Q: The target is the viral A-type inclusion protein from Phnomibacter: MKTTVWALLALLSLAACKSNPKETSNTETSTAAAIPATLEDSMYKLVIAMHDEAMPKMNQLKGLQKTAQQQIDSLKATKNKANEMLMIRLEKVKLQLAAAEKGMDDWMAQFEPDPQQPTSEERGAYFKDQYEKAKVMRDNIFISLDSAAAIIR

The starting minibinder is: MTYEEIAKELFEEMKPFVKPENEKEMAKEMEKEIKKHLKPEEYEKNKRKIAFGYRKAYYKKFVKGGQ

The predicted pose of the binder on its target:
């Protein structure tokens, strides 16, 4: 085991009041009749799932932008007309990758995990709308990677 | 200090141990540790800010900061 858990525990001890953990084993988890998840909580989880599915791809997406640019620069240096179509396709894929990266940037900048709406139903509607936006953002990332794979490497 | 800021501060202490292949696991560990130190109602009220604060800090450091 790395020491990461130990370091985090030490920091939390300084920042928060020590909880009183009173072996809360009085709570039996056999309650199959749990309260159904709210729309608010269900939509929030879906929003975060979209983000978390796309995040592992972000460094690859950035690296492919750089690779596309490097290939464009190399082809330009040859001044060979036979490369014109390939350079156009590389430029288009580079721009698609950049737009997909901007999609994550923009989504993370505007998403509010604690929205101001006063009711749970209104907060659920906010998260539902955000889920649709996050799904588009995720899909654009995956599409851009597929487009790059067809041209780069 | 807000809970989003607390999550960012804790991320800075965790940063030497965070890698792309373990970042989701590290996020869960941070959330579990914070949960241990808060009353249940306070954790439930703030858990979304905590979780997203970590994600913003990770993105800033390991995706945008590596440009």
């Amino acid at each position: 085991m790395k020491t990461t858990v130990w370091a985090l525990l030490a920091l939390l001890s300084l920042a928060a009041c020590k909880s009183n953990p009173k072996e809360t084993s009085n709570t039996e988890t056999s309650t199959a009749a749990a309260i159904p998840a709210t729309l608010e909580d269900s939509m929030y989880k879906l929003v975060i799932a979209m983000h978390d599915e796309a995040m592992p791809k972000m460094n690859q997406l950035k690296g492919l932008q750089k690779t596309a640019q490097q290939q464009i620069d190399s082809l330009k240096a040859t001044k060979n007309k036979a490369n014109e179509m390939l350079m156009i396709r590389l430029e288009k894929v580079k721009l698609q990758l950049a737009a997909a990266e901007k999609g994550m940037d923009d989504w993370m900048a505007q998403f509010e995990p604690d929205p101001q709406q006063p009711t749970s139903e209104e907060r659920g509607a906010y998260f539902k709308d955000q889920y649709e936006k996050a799904k588009v953002m995720r899909d654009n990332i995956f599409i851009s990677l597929d487009s790059a794979a067809a041209i780069i490497r | 200090m807000t809970y989003e800021e607390i999550a960012k501060e804790l991320f800075e202490e965790m940063k030497p141990f965070v890698k792309p292949e373990n970042e989701k696991e590290m996020a869960k560990e941070m959330e579990k540790e914070i949960k241990k130190h808060l009353k249940p109602e306070e954790y439930e009220k703030n858990k979304r800010k905590i979780a997203f604060g970590y994600r913003k800090a990770y993105y800033k450091k390991f995706v945008k900061g590596g440009q």

A: Every structure here is a computed model of binder and target, so the outcomes are predictions rather than measurements.

Q: After F to L at position 17 and V to G at position 63, how well does the binder bind?

A: Probably about as well as before, so the starting design remains the template. Position 17 has no lasting target contact either way. Valine rests against target M58, whereas glycine, lacking a side chain, only grazes M58 and E101. Binder L38 gains a contact with target L12, which may compensate.

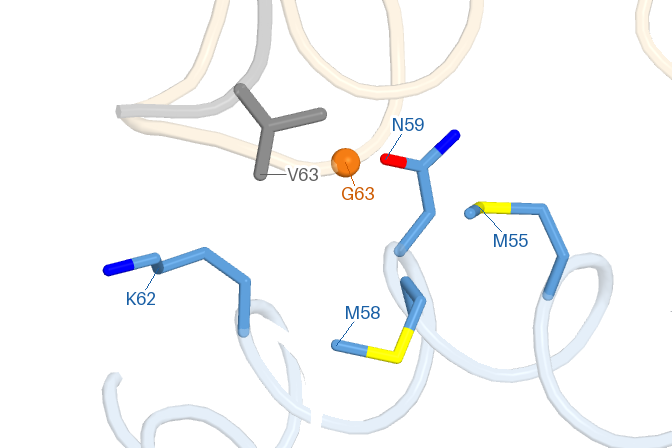
V to G at position 63 near target M55, M58, N59 and K62, with the old side chain gray, the new orange and target residues blue. Throughout, dashed lines are the polar contacts of just the one model drawn; the description keeps to bonds found in a majority of the models.

Q: Would you expect R to L at position 48 and Y to W at position 58 to destabilise the complex?

A: Yes, it is likely destabilised. Leucine keeps arginine's contacts with target Y44, P113 and F127 but cannot form its salt bridges to E40 and D41. Either ring at 58 meets target M55. Position 48 may prefer a polar residue, though neither mutation is tested alone.

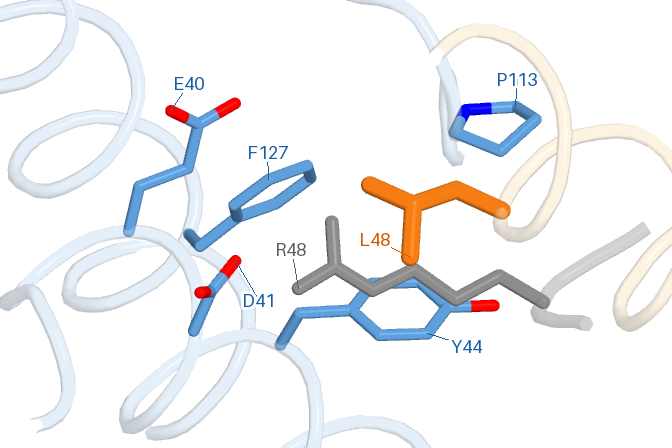
R to L at position 48, with target E40, D41, Y44, P113 and F127.

Q: Is the candidate with F to M at position 17 and H to N at position 37 worse at binding than the template?

A: No, they are predicted to be comparable, and the template stays. Position 17 still makes no steady contact, and asparagine lies against target L9 as histidine does.

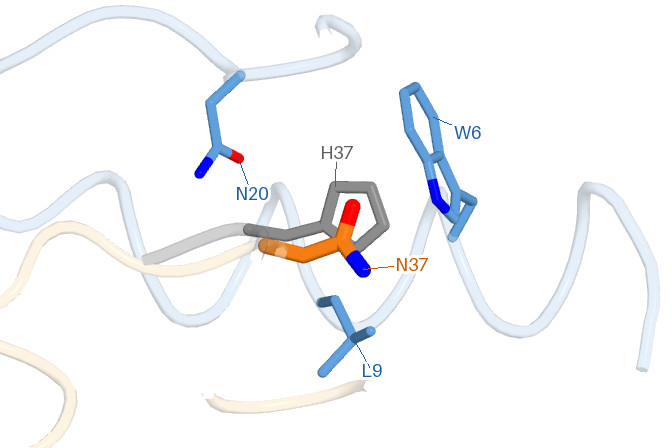
H to N at position 37, with target W6, L9 and N20.

Q: Should E to D at position 33 and R to W at position 48 go into affinity maturation?

A: No, the pair is predicted to undermine binding. The shorter aspartate leaves target L9 and just brushes W6. Tryptophan meets target D41, Y44 and K45, giving up P113, F127 and the salt bridges. A hydrophobic residue may again be a poor match for this partly acidic patch.

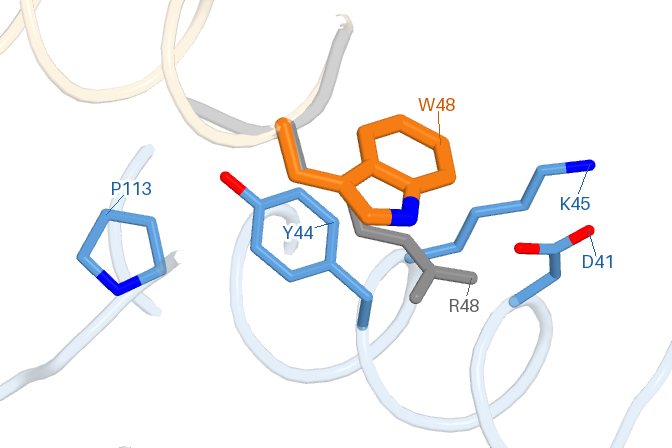
R to W at position 48, with target D41, Y44, K45 and P113.

Q: Do L to N at position 10 and F to L at position 52 bring stronger binding?

A: No, modelled binding weakens. Position 10 loses target L8. Binder F52, on helix 3, nestles among target W107, M108, F111 and P113, while leucine reaches only F111 and P113. It plausibly underfills this hydrophobic pocket.

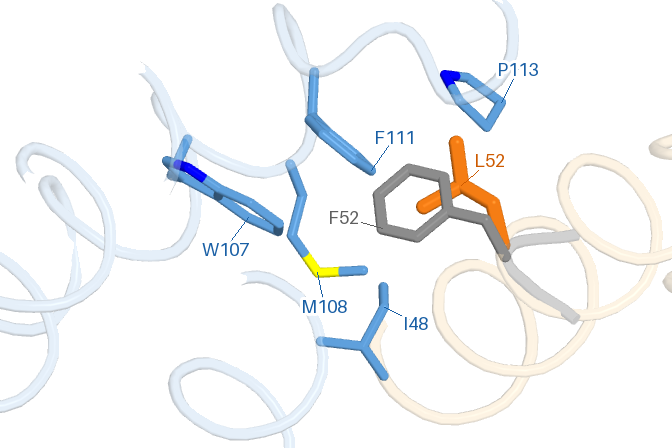
F to L at position 52, with target W107, M108, F111 and P113.

Q: Are L to R at position 10, M to I at position 30 and K to Y at position 49 expected to increase affinity?

A: No change is expected, so they are not kept. Position 10 loses target L8, and 30 stays off the interface. Tyrosine trades lysine's salt bridge to target D114 for a hydrogen bond to E112 and packing along that loop, perhaps an even exchange.

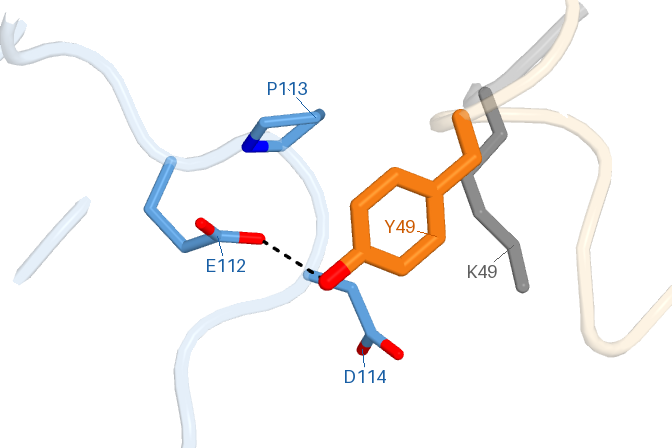
K to Y at position 49, with target E112, P113 and D114.

Q: How well does it bind after R to A at position 55 and Y to A at position 59?

A: Probably far less well. In the template, R55 touches target H51 and pairs with D52, while binder Y59 lies among target methionines and hydrogen-bonds to D105. Alanine is presumably too small for either job, but the candidate has no reliable pose to inspect.

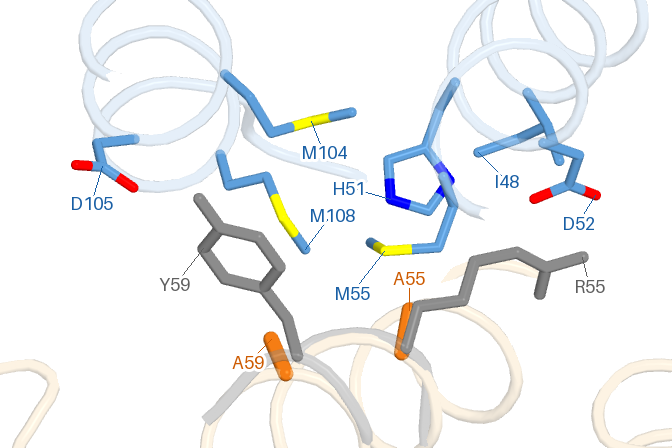
R to A at position 55 and Y to A at position 59, overlaid on the earlier pose near target H51, D52, M104 and D105.

Q: Would F to M at position 17 with E to G at position 33 destabilise the complex?

A: No, it is likely stabilised, and this becomes the template. Position 33, on helix 2, loses target L9, and neither new residue holds a target contact. The binder shifts, but the contacts do not explain the gain.

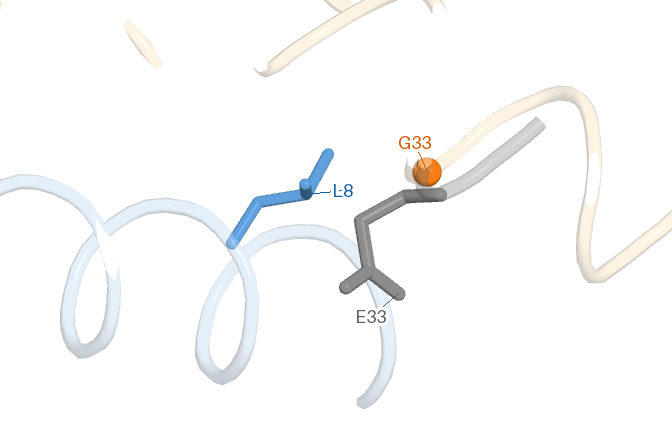
E to G at position 33, with target L8.

Q: Is the candidate with P to D at position 16 and V to M at position 63 worse at binding?

A: Yes, it is predicted to be far worse. Position 16 stays off the interface. Methionine reaches beyond valine's partner, target M58, to M55 and N59, and binder F62 loses its backbone hydrogen bond to target N59. The longer side chain may displace the end of helix 3.

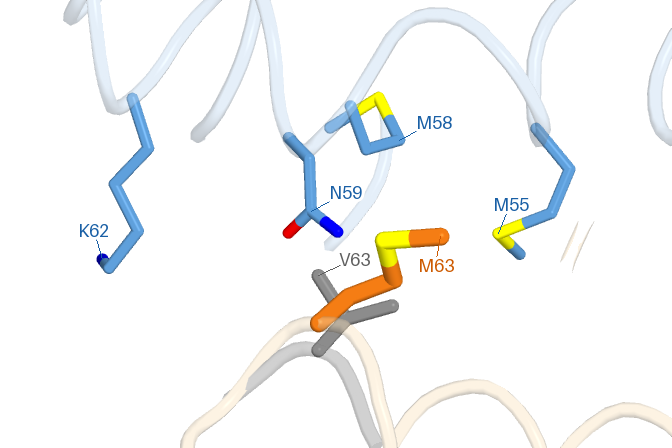
V to M at position 63, with target M55, M58, N59 and K62.

Q: Should L to F at position 10, F to T at position 52 and K to G at position 56 go forward?

A: No, they are predicted to undermine binding severely, and no trustworthy pose emerges. In the template, L10 has no steady contact and K56 only skims target M108. Threonine probably cannot fill phenylalanine's pocket, and glycine may loosen helix 3.

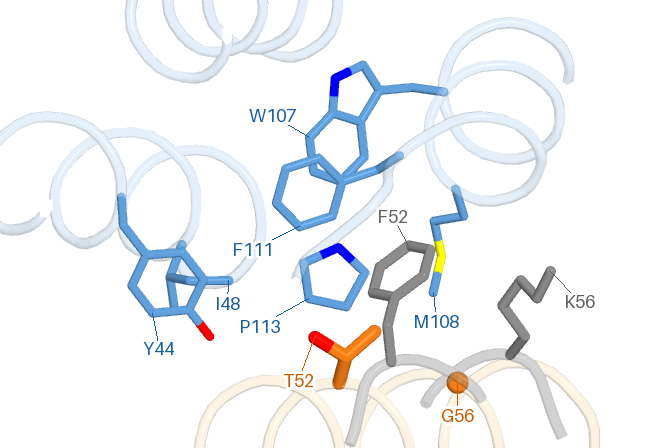
F to T at position 52 and K to G at position 56, with target W107, M108, F111 and P113.

Q: Do P to D at position 16, K to R at position 49 and A to E at position 57 strengthen binding?

A: Yes, stronger binding is predicted, and all three enter the template. Arginine keeps the salt bridge to target D114, while 16 and 57 remain off the interface. Replacing proline could steady helix 1, but the contacts single out no cause.

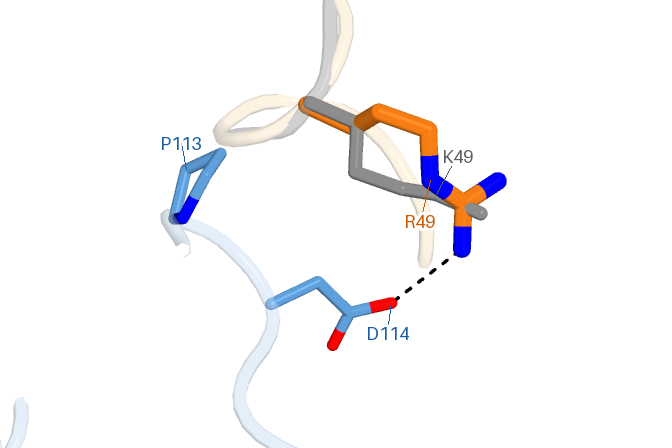
K to R at position 49, with target P113 and D114.

Q: Are R to Y at position 55 and K to I at position 56 expected to raise affinity?

A: No, a large decrease is expected, with no dependable pose. Tyrosine lacks the charge that pairs arginine with target D52, which may matter more than changing lysine's glancing contact with target M108.

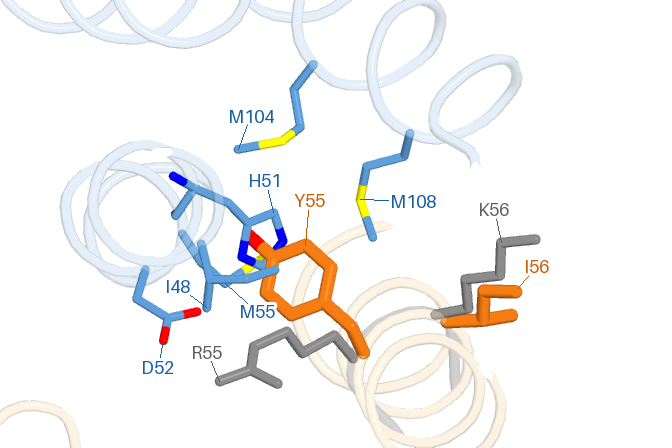
R to Y at position 55 and K to I at position 56, overlaid on the earlier pose near target H51, D52 and M108.

Q: After K to E at position 36 and K to E at position 60, how does it bind?

A: Probably much less well. Neither position steadily touches the target before or after, yet the binder shifts, and its E21 and E23 lose target P56 and D52 respectively. The added negative charge may repel the target's acidic surface from a distance.

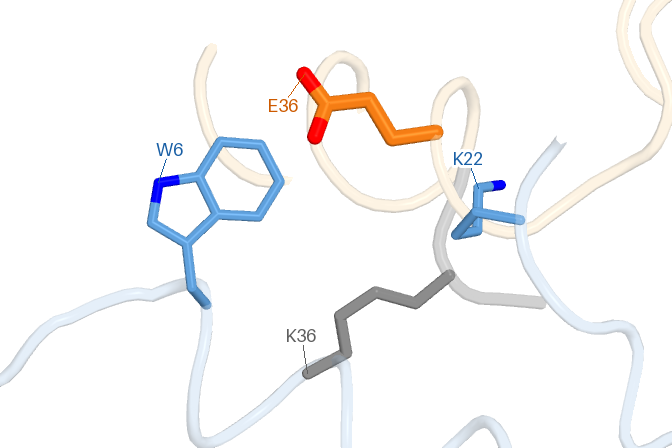
K to E at position 36, with target W6 and K22.

Q: Would P to L at position 20 and R to N at position 48 destabilise the complex?

A: No, it is likely stabilised, and both join the template. In a binder loop, leucine touches target D52 and M55, where proline touches M55 and P56. Asparagine gives up the salt bridges but stays against target Y44 and P113, adding a backbone hydrogen bond with Y44. Those bridges thus appear dispensable, though either mutation could supply the gain.

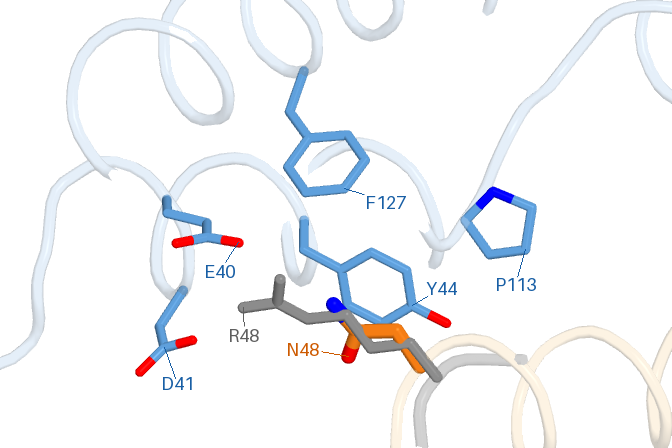
R to N at position 48, with target E40, D41, Y44, P113 and F127.

Q: Is binding worse with K to R at position 45, F to Y at position 52 and R to K at position 55?

A: Yes, far worse in the prediction, with a different pose. Position 45 goes from grazing target D114 to pairing with D41. Tyrosine keeps phenylalanine's partners and adds target I48 and H51, while lysine still pairs with target D52 but swaps H51 for L12. The pocket may disfavor a hydroxyl, or arginine's shape may matter alongside its charge.

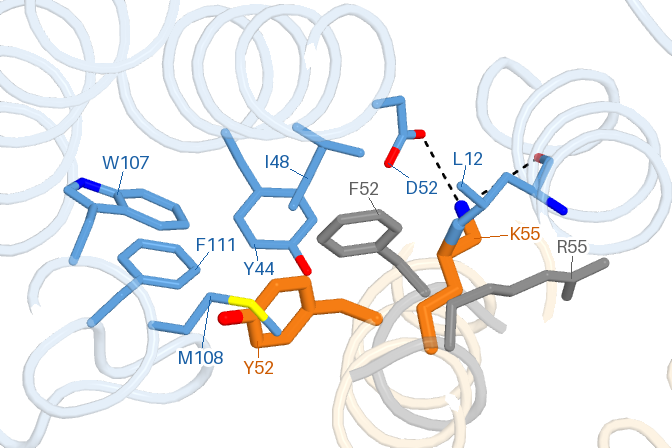
F to Y at position 52 and R to K at position 55, with target L12, I48, D52, W107 and F111.

Q: Should E to Y at position 23 and N to R at position 48 go into affinity maturation?

A: No, computed binding falls sharply. Position 23, without a steady partner in the template, now hydrogen-bonds to target H51 and touches D52, M55 and P56. Arginine regains its salt bridges but loses the backbone hydrogen bond with target Y44. Binder L20 and E21 lose target D52 and P56 respectively, so tyrosine may crowd that loop.

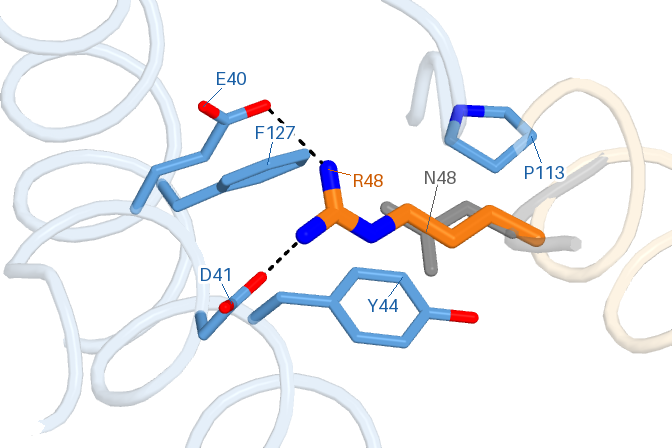
N to R at position 48, with target E40, D41, Y44, P113 and F127.

Q: Do H to R at position 37 and V to M at position 63 bring stronger binding?

A: No, predicted binding weakens. Position 37 is off the interface either way. Methionine touches target M58 and K62 but loses valine's backbone hydrogen bond with K62. Binder F62 again loses its bond to target N59, suggesting that methionine is too long here.

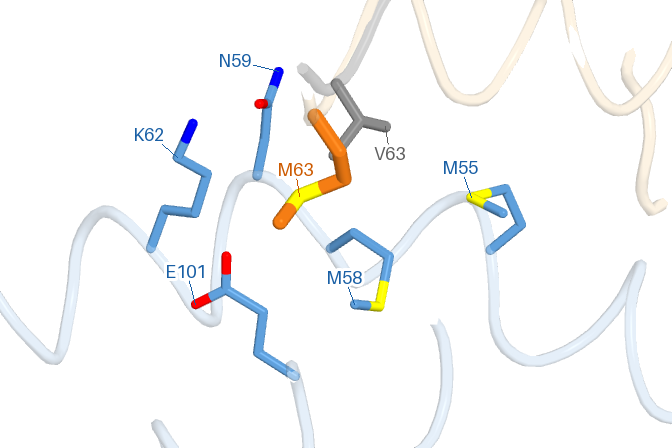
V to M at position 63, with target M58, N59, K62 and E101.

Q: Which design is best overall?

A: It carries D16, M17, L20, G33, N48, R49 and E57, and is predicted to bind far better than the start, with a confidently modelled interface: MTYEEIAKELFEEMKDMVKLENEKEMAKEMEKGIKKHLKPEEYEKNKNRIAFGYRKEYYKKFVKGGQ

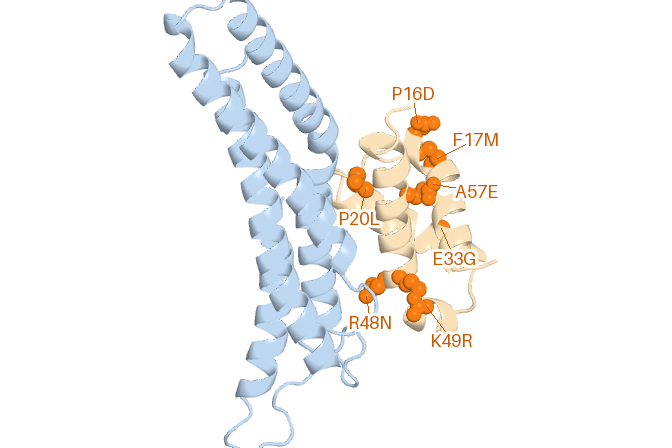
The whole final complex, with the target pale blue, the binder pale orange and side chains that differ from the start as orange spheres.

Q: What does this target want from a binder?

A: The predictions favor an interface carried by helix 3: phenylalanine at 52 for the target's pocket around W107 and F111, arginine at 55 for target H51 and D52, and tyrosine at 59 for the target's methionines and D105. Around that core, they favor a compact polar residue at 48 by target Y44, leucine at 20 and an aromatic at 58 against target M55, and a small residue at 63. Positive side chains at 49 and 64 meet target acids, though those salt bridges seem replaceable.

Because mutations come in groups, individual preferences are inferences. Still, the predictions argue against even conservative changes to the core, large hydrophobic residues at 48, methionine at 63, tyrosine at 23 and reversing the charges at 36 and 60 together.